# Side-chain replacements in a nanobody against a gp18 domain protein

The target is a cyanophage baseplate Pam3 plug gp18 domain-containing protein from Kingella, possibly a single domain of it: MLALTLADANDFVIEAELDGAEYALHFAWNDENSYWALGLENADGVMQFEGLRICPNVDILAGLRYLDVPQGVLFCDGEPDRMAFVDERAQMIYAGADDVFV

The starting binder is a nanobody of 125 residues: QVQLQESGGGLVQAGGSLRLSCAASGGTVSSYNMGWFRQAPGKEREFVAASTRLMGRTYYADSVRGRFTISRDNAKNTVYLEMNSLKPEDTAVYYCAATLSNVFLRNGGLKFDFWGQGTQVTVSS

Structure prediction before any mutation:
Amino acid sequence: MLALTLADANDFVIEAELDGAEYALHFAWNDENSYWALGLENADGVMQFEGLRICPNVDILAGLRYLDVPQGVLFCDGEPDRMAFVDERAQMIYAGADDVFV
Amino acid sequence: QVQLQESGGGLVQAGGSLRLSCAASGGTVSSYNMGWFRQAPGKEREFVAASTRLMGRTYYADSVRGRFTISRDNAKNTVYLEMNSLKPEDTAVYYCAATLSNVFLRNGGLKFDFWGQGTQVTVSS
């Protein structure tokens, strides 16, 4: 399992290697409706999706695997309010094909 | 621990070009996300450009996009900033910076851990 790095900003990008492929994860805080919007960019710089609301404890990539996205499970552990990542009250976690759950 | 040394600064006429170099020692540039910052007298240091190690993406401040290019030469363990169409407002001390962090802000609010000494660029009108 991989916990993604946090930023204290309304708009940021995380580059990560997920299951051996490189992706850019775009995080944008929607202040009007109080949620984090997620976008995912593949290694060729092509946005696969954007503007996806991050909800806690769901498989974020469910129904999106027809795109060029990682094939494991990306989820938010905890409620993702504006400061939750900075305050370590929430984490973005990726569980890849080689992860073992007991 | 990586150490960074800038060079290539100088005096140049407006509309001219200059290439800054950032030589690394004690580490390899391919292991770091690299950036350039600048600070004009009486102003806060500002982001100029960044190059990521994982995806090789480049980020630029709006004030320099289309005029400046960041690049790497891993064989020489060096990062470059090619500056074209220089303007008097580009006058500043330019700093090379490095980090292991993979988090990037569009306009350079990223925390960088290692810094060079800086090189002066002066653009005359």

The site centres on the target's strand residues D11 to E17, flanked by E22 to A24, E41 and loops containing T5, A7, A9 and A43. The nanobody meets it with two loops, CDR2 and CDR3. Numbering is sequential along each chain and follows no antibody scheme.

None of these binders has been made or assayed, so all structures and binding effects are predictions. Each variant is built on the running best and compared with it.

## S to N at position 31

Predicted binding is essentially unchanged, and S31 stays. This CDR1 position makes no lasting contact with the target as either serine or asparagine, so the added amide has no evident partner.

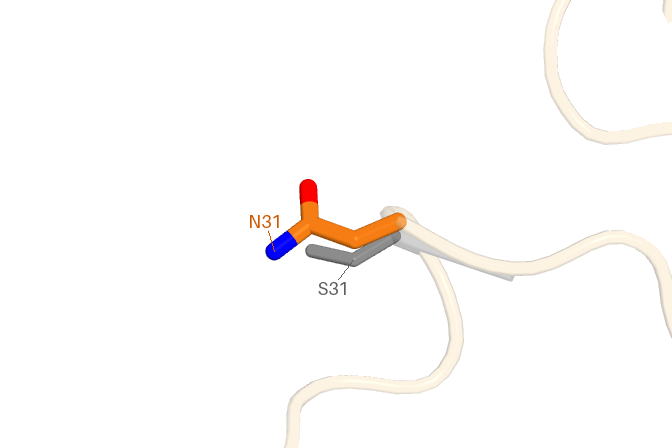
S to N at position 31, with no target residue near enough to draw; close-ups show the old side chain gray, the new one orange and target residues blue. Each close-up shows one of several predicted models, with close polar atoms joined by dashes; a bond that most other predictions lack is treated as absent in the text.

## N to D at position 102

The modelled interface improves, and D102 enters the running best. Both residues form a backbone-to-backbone hydrogen bond from CDR3 to the target's E15. That unchanged contact does not explain the gain, particularly with a negative charge now beside a glutamate.

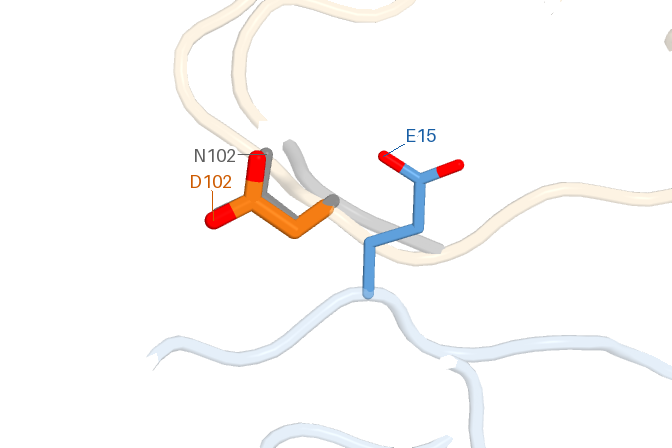
N to D at position 102, with target E15.

## L to Q at position 105

Predicted binding holds about level, and L105 is retained. Glutamine rests against the target's A9 and F12 just as leucine does, which suggests that this CDR3 position does not need a purely hydrophobic side chain.

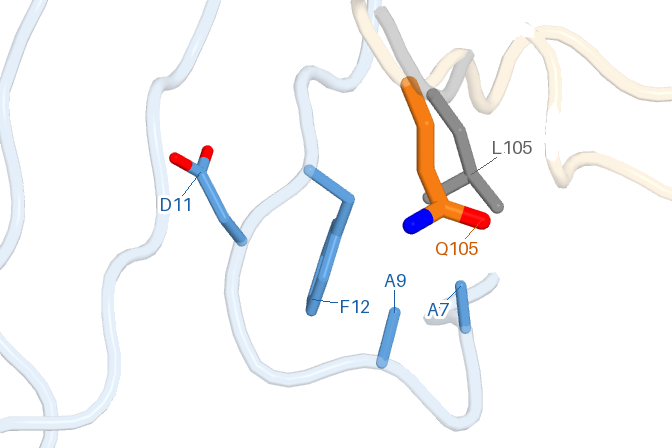
L to Q at position 105, with target A7, A9, D11 and F12.

## L to Y at position 54 and R to H at position 57

The modelled interface deteriorates, and neither CDR2 replacement is kept. Tyrosine preserves leucine's packing on target E15 and A16 and also reaches E22. However, arginine's salt bridges to target E15 and E41 become hydrogen bonds from histidine, and the binder's L105 loses its packing. Removing positive charge from this acidic patch is a plausible cause, though the replacements cannot be judged separately.

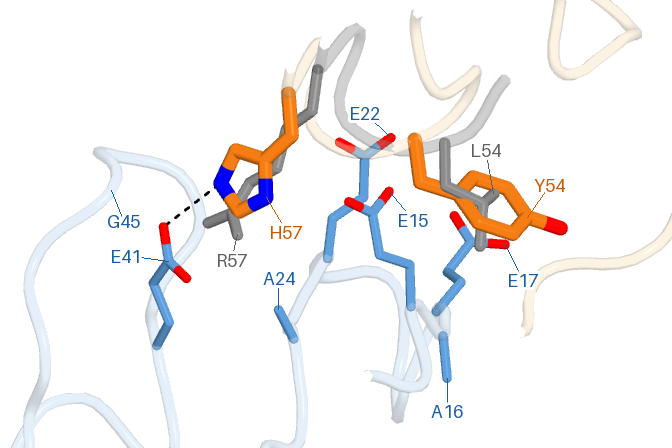
L to Y at position 54 and R to H at position 57, with target residues including E15, A16, E22 and E41.

## F to N at position 104

Predicted binding is weaker, so F104 stays. The backbone hydrogen bond to target V13 survives, but asparagine lies against target F12 instead of E15. The binder's L105 meanwhile leaves target A9 and F12 for E15. The aromatic ring may help hold this stretch of CDR3 in place.

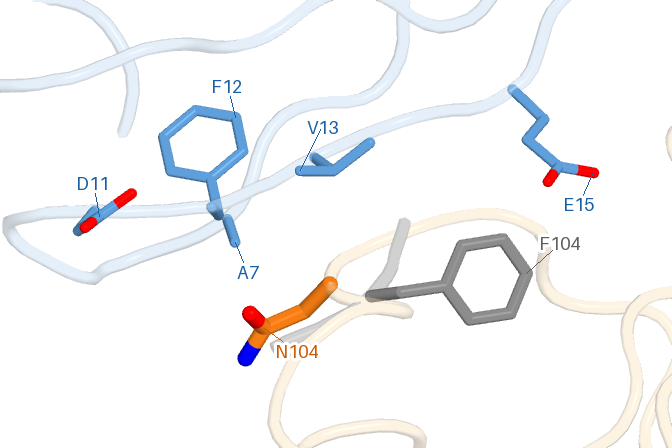
F to N at position 104, with target residues including F12, V13 and E15.

## V to Q at position 103

This variant has weaker predicted binding and is set aside. Valine sits against target T5, A7, F12 and I14. Glutamine exchanges F12 for L6 and hydrogen-bonds to the A7 backbone, while the binder's R106 gains a hydrogen bond to target H26. The new bonds apparently do not repay placing an amide in a largely nonpolar patch.

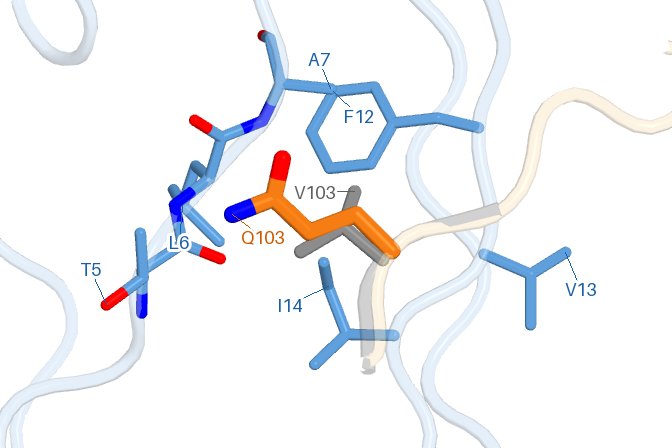
V to Q at position 103, with target residues including T5, L6, A7, F12 and I14.

## Y to G at position 59 and V to A at position 103

The modelled interface deteriorates sharply, leaving no reliable binding arrangement, and both replacements are dropped. Alanine offers less nonpolar surface than valine. Glycine removes a ring that only grazes target V13 and E15 but may support CDR2. Either change, or both, could be responsible.

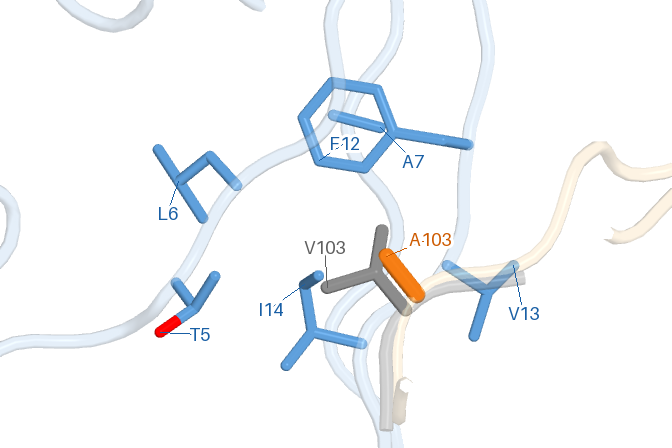
V to A at position 103, with target residues including T5, A7, F12 and I14.

## M to D at position 55

Predicted binding weakens, and M55 is retained. Methionine packs against target E15, Y23, A24 and A43, and a backbone hydrogen bond links it to E15. With aspartate, the nanobody shifts, its T52 loses a hydrogen bond to target E15, and the new carboxylate lands near another, the target's D59. A short, negative side chain seems a poor substitute on this acidic surface.

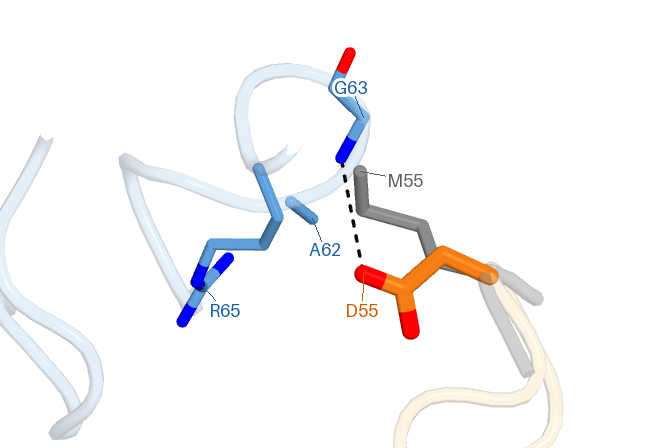
M to D at position 55, with the old binder laid onto the new pose beside target A62, G63 and R65.

## L to F at position 54 and F to E at position 104

Predicted binding is much weaker, with no dependable placement of the nanobody, and the pair is discarded. Both original residues pack on target E15. Glutamate at 104 could repel it, while phenylalanine at 54 adds bulk, but their shares of the loss are unknown.

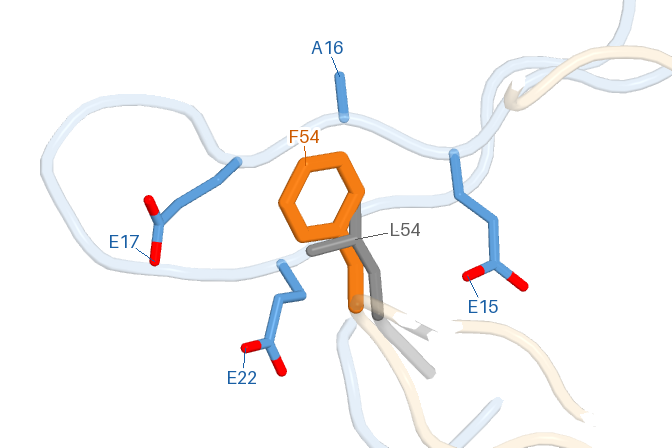
L to F at position 54, with target E15, A16, E17 and E22.

## F to L at position 104

The modelled interface deteriorates, so phenylalanine stays. Leucine keeps both the backbone bond to target V13 and the packing on E15. The losses are next door: binder V103 leaves target A7, and binder L105 leaves A9. As with asparagine, this suggests that the ring helps position its neighbours.

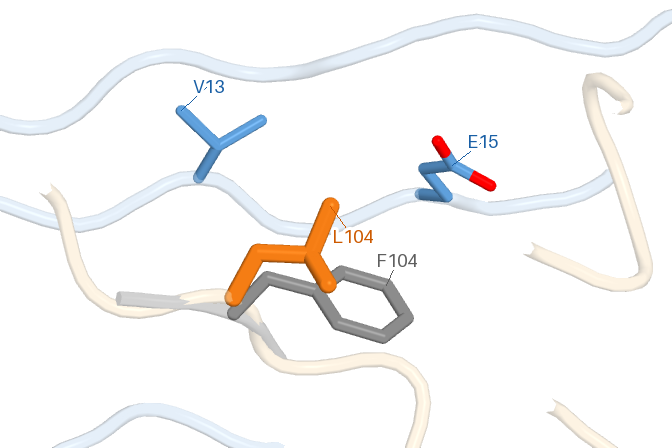
F to L at position 104, with target V13 and E15.

## R to K at position 57 and L to F at position 105

Together these give weaker predicted binding and are not adopted. Lysine retains the salt bridge to target E41 but not the one to E15. Phenylalanine adds target A7 to leucine's contacts, while binder V103 loses A7, perhaps because the ring crowds it. Binder R106 gains a hydrogen bond to target H26. Neither replacement can be singled out.

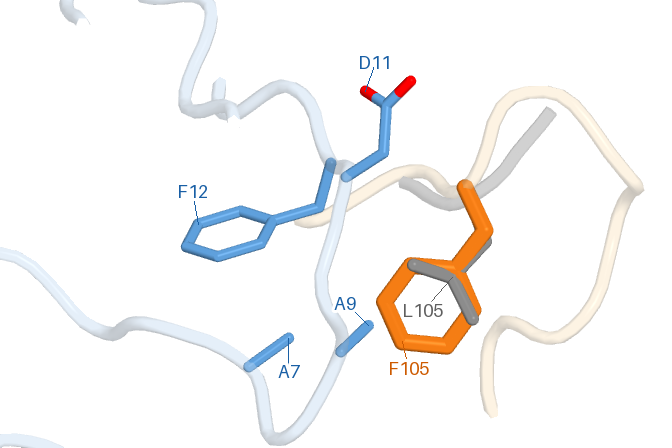
L to F at position 105, with target A7, A9, D11 and F12.

## V to G at position 103

Predicted binding is weaker, and V103 remains. Without a side chain, the position only brushes target V13 and I14. Losing valine's packing on T5, A7, F12 and I14 is the likely cost, possibly compounded by a more flexible loop.

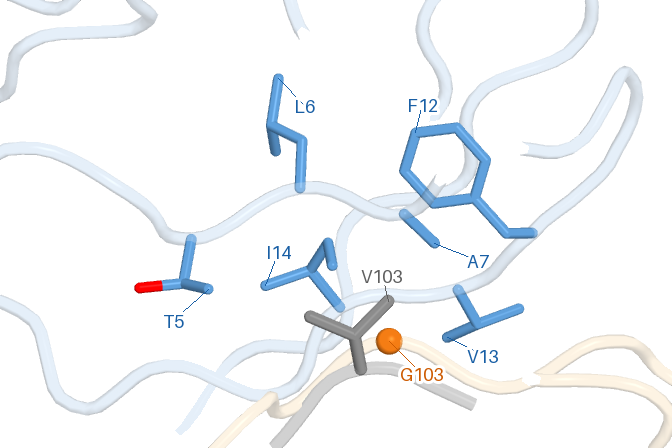
V to G at position 103, with target residues including T5, A7, F12, V13 and I14.

## V to L at position 103

The modelled interface deteriorates severely, no credible complex emerges, and valine is kept. Leucine is also hydrophobic, but it is longer and branches farther from the backbone. Taken with the glutamine and glycine variants, this suggests that valine's compact shape matters as well as its nonpolar character.

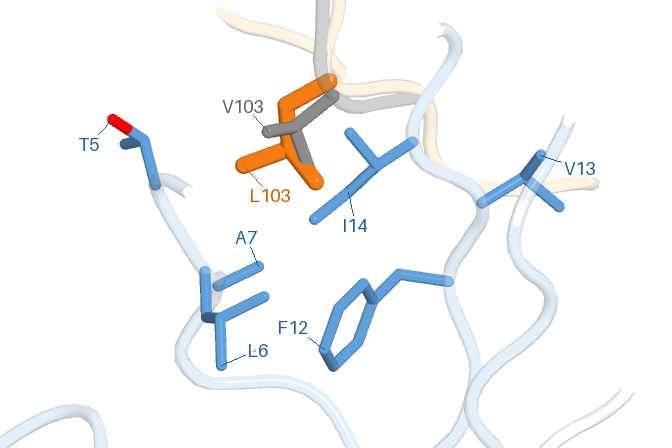
V to L at position 103, with target residues including T5, A7, F12 and I14.

## T to S at position 52

Predicted binding is stronger, and S52 joins D102 in the running best. Serine keeps the hydrogen bond to target E15 but gives up threonine's packing there, and binder Y59 now packs on target V13. Removing a methyl group may let CDR2 settle more closely against the strand.

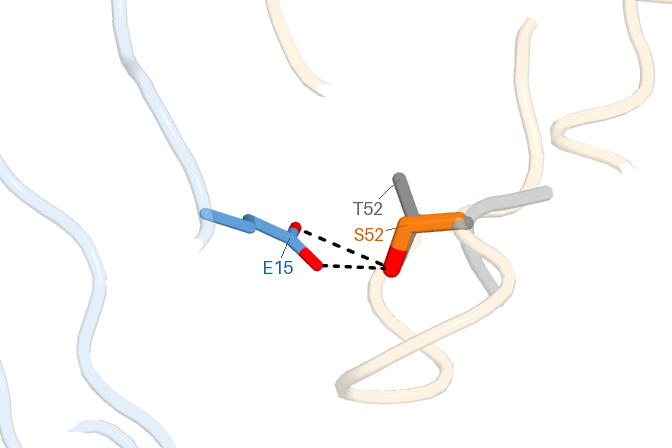
T to S at position 52, with target E15.

## R to I at position 57 and L to I at position 105

The modelled interface deteriorates, and both replacements are dropped. Isoleucine at 57 cannot form arginine's salt bridges to target E15 and E41, while at 105 it exchanges target F12 for A7. Binder M55 also loses target A43, and binder V103 loses F12. The missing charge is a reasonable suspect, but it is not tested alone.

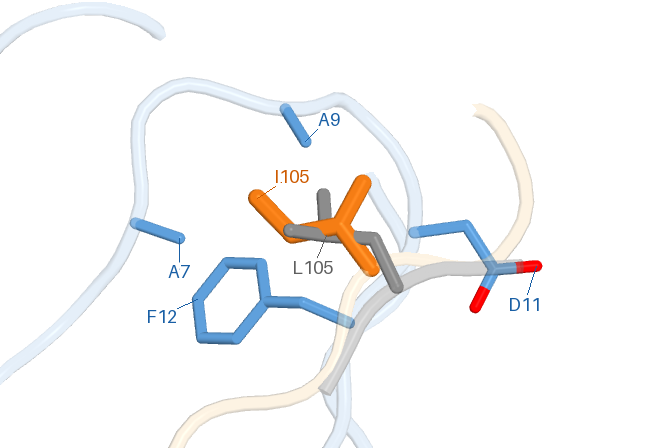
L to I at position 105, with target A7, A9, D11 and F12.

## R to K at position 57 and L to P at position 105

Predicted binding is stronger, and both replacements enter the running best. Lysine gives up the salt bridge to target E15, keeps the one to E41 and packs on A24. Proline makes only glancing contact where leucine packed, but binder R106 now lies against target D11 and forms a backbone-to-backbone hydrogen bond with it. The gain comes despite binder M55 losing target A43 and binder V103 losing F12.

Proline restricts the backbone and may shape CDR3 for longer pairing with the target strand. Lysine also appears in the earlier, unsuccessful pair with F105, so the credit belongs to this combination.

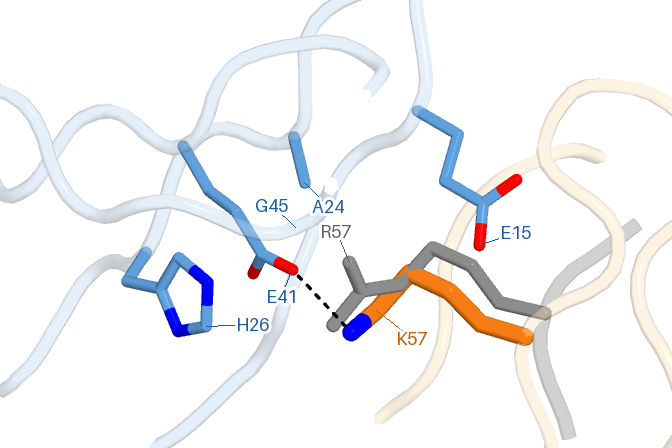
R to K at position 57, with target residues including E15, A24 and E41.

## M to Q at position 55 and Y to F at position 59

Predicted binding is far weaker, and the running best stands. Glutamine keeps methionine's contacts with target E15 and hydrogen-bonds to the N42 backbone, but abandons E22, Y23 and A24. Phenylalanine loses tyrosine's packing on target V13 and the hydrogen bond it now makes to E15. A new backbone hydrogen bond between binder L54 and target E15 does not appear to compensate.

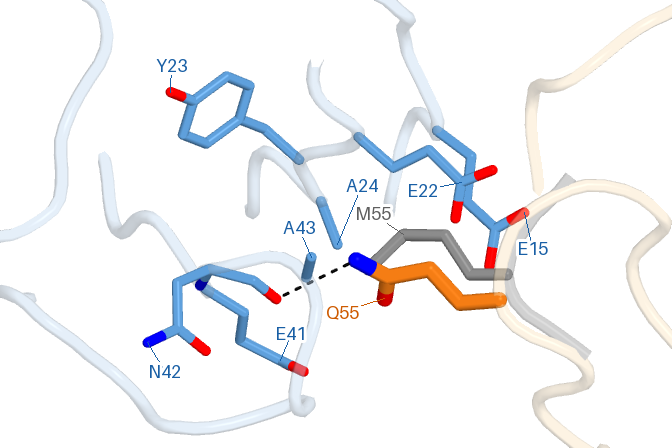
M to Q at position 55, with target residues including E15, E22, Y23, A24 and N42.

## Y to F at position 59

The modelled interface deteriorates, and Y59 stays. Without its hydroxyl, the ring has no lasting contact with target V13 or E15, so the hydrogen bond probably anchors it. Binder M55 regains target A43, while binder K57 loses A24. The decline is smaller than for the preceding pair, suggesting that glutamine at 55 carries a cost of its own.

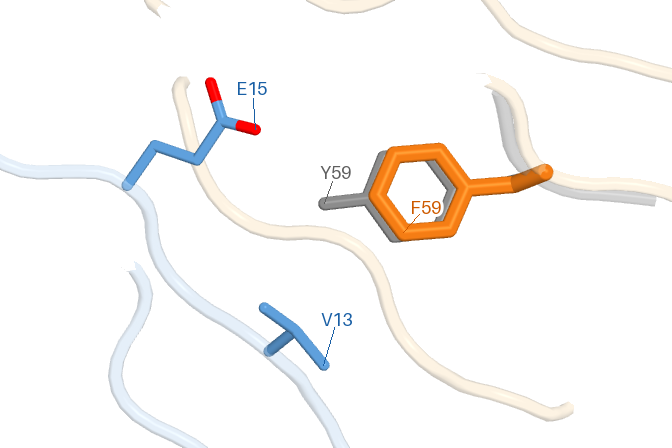
Y to F at position 59, with target V13 and E15.

## The final design and what this target wants

The best design carries S52, K57, D102 and P105: QVQLQESGGGLVQAGGSLRLSCAASGGTVSSYNMGWFRQAPGKEREFVAASSRLMGKTYYADSVRGRFTISRDNAKNTVYLEMNSLKPEDTAVYYCAATLSDVFPRNGGLKFDFWGQGTQVTVSS

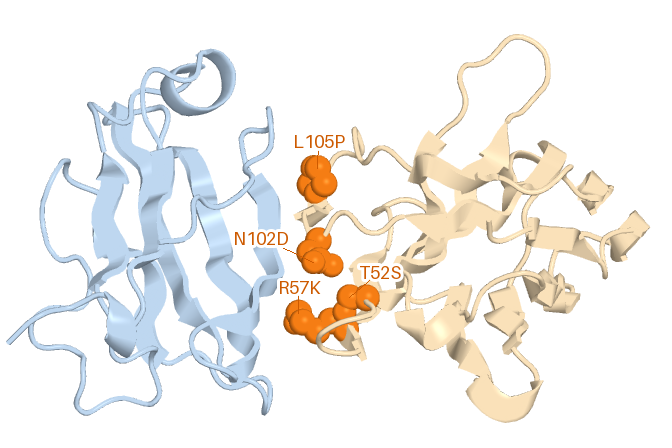
The final complex, with the target pale blue, the binder pale orange and side chains that differ from the start as orange spheres.

Its predicted binding is much stronger than that of the starting nanobody, although confidence in the modelled interface is only moderate.

The predictions favor a CDR3 whose backbone pairs with the target strand, with binder D102, F104 and R106 meeting target E15, V13 and D11 respectively. R106 also forms a salt bridge to D11. Position 103 favors compact, nonpolar valine against target T5, A7 and I14, and position 104 favors phenylalanine over leucine or asparagine. Position 105 tolerates glutamine, and proline is favored there in combination with K57.

In CDR2, the predictions favor hydroxyl groups directed at target E15, from a small serine at 52 and tyrosine at 59. L54, replaced only in pairs, covers target E15, A16 and E22. The long, nonpolar M55 spans target E15 and E22 to A24, and a positive side chain at 57 meets E41.

The predictions argue against shrinking or enlarging V103, removing the ring at 104 or the hydroxyl at 59, and putting aspartate or glutamine at 55. Losing the charge at 57 also looks unfavorable, though that evidence comes only from paired replacements.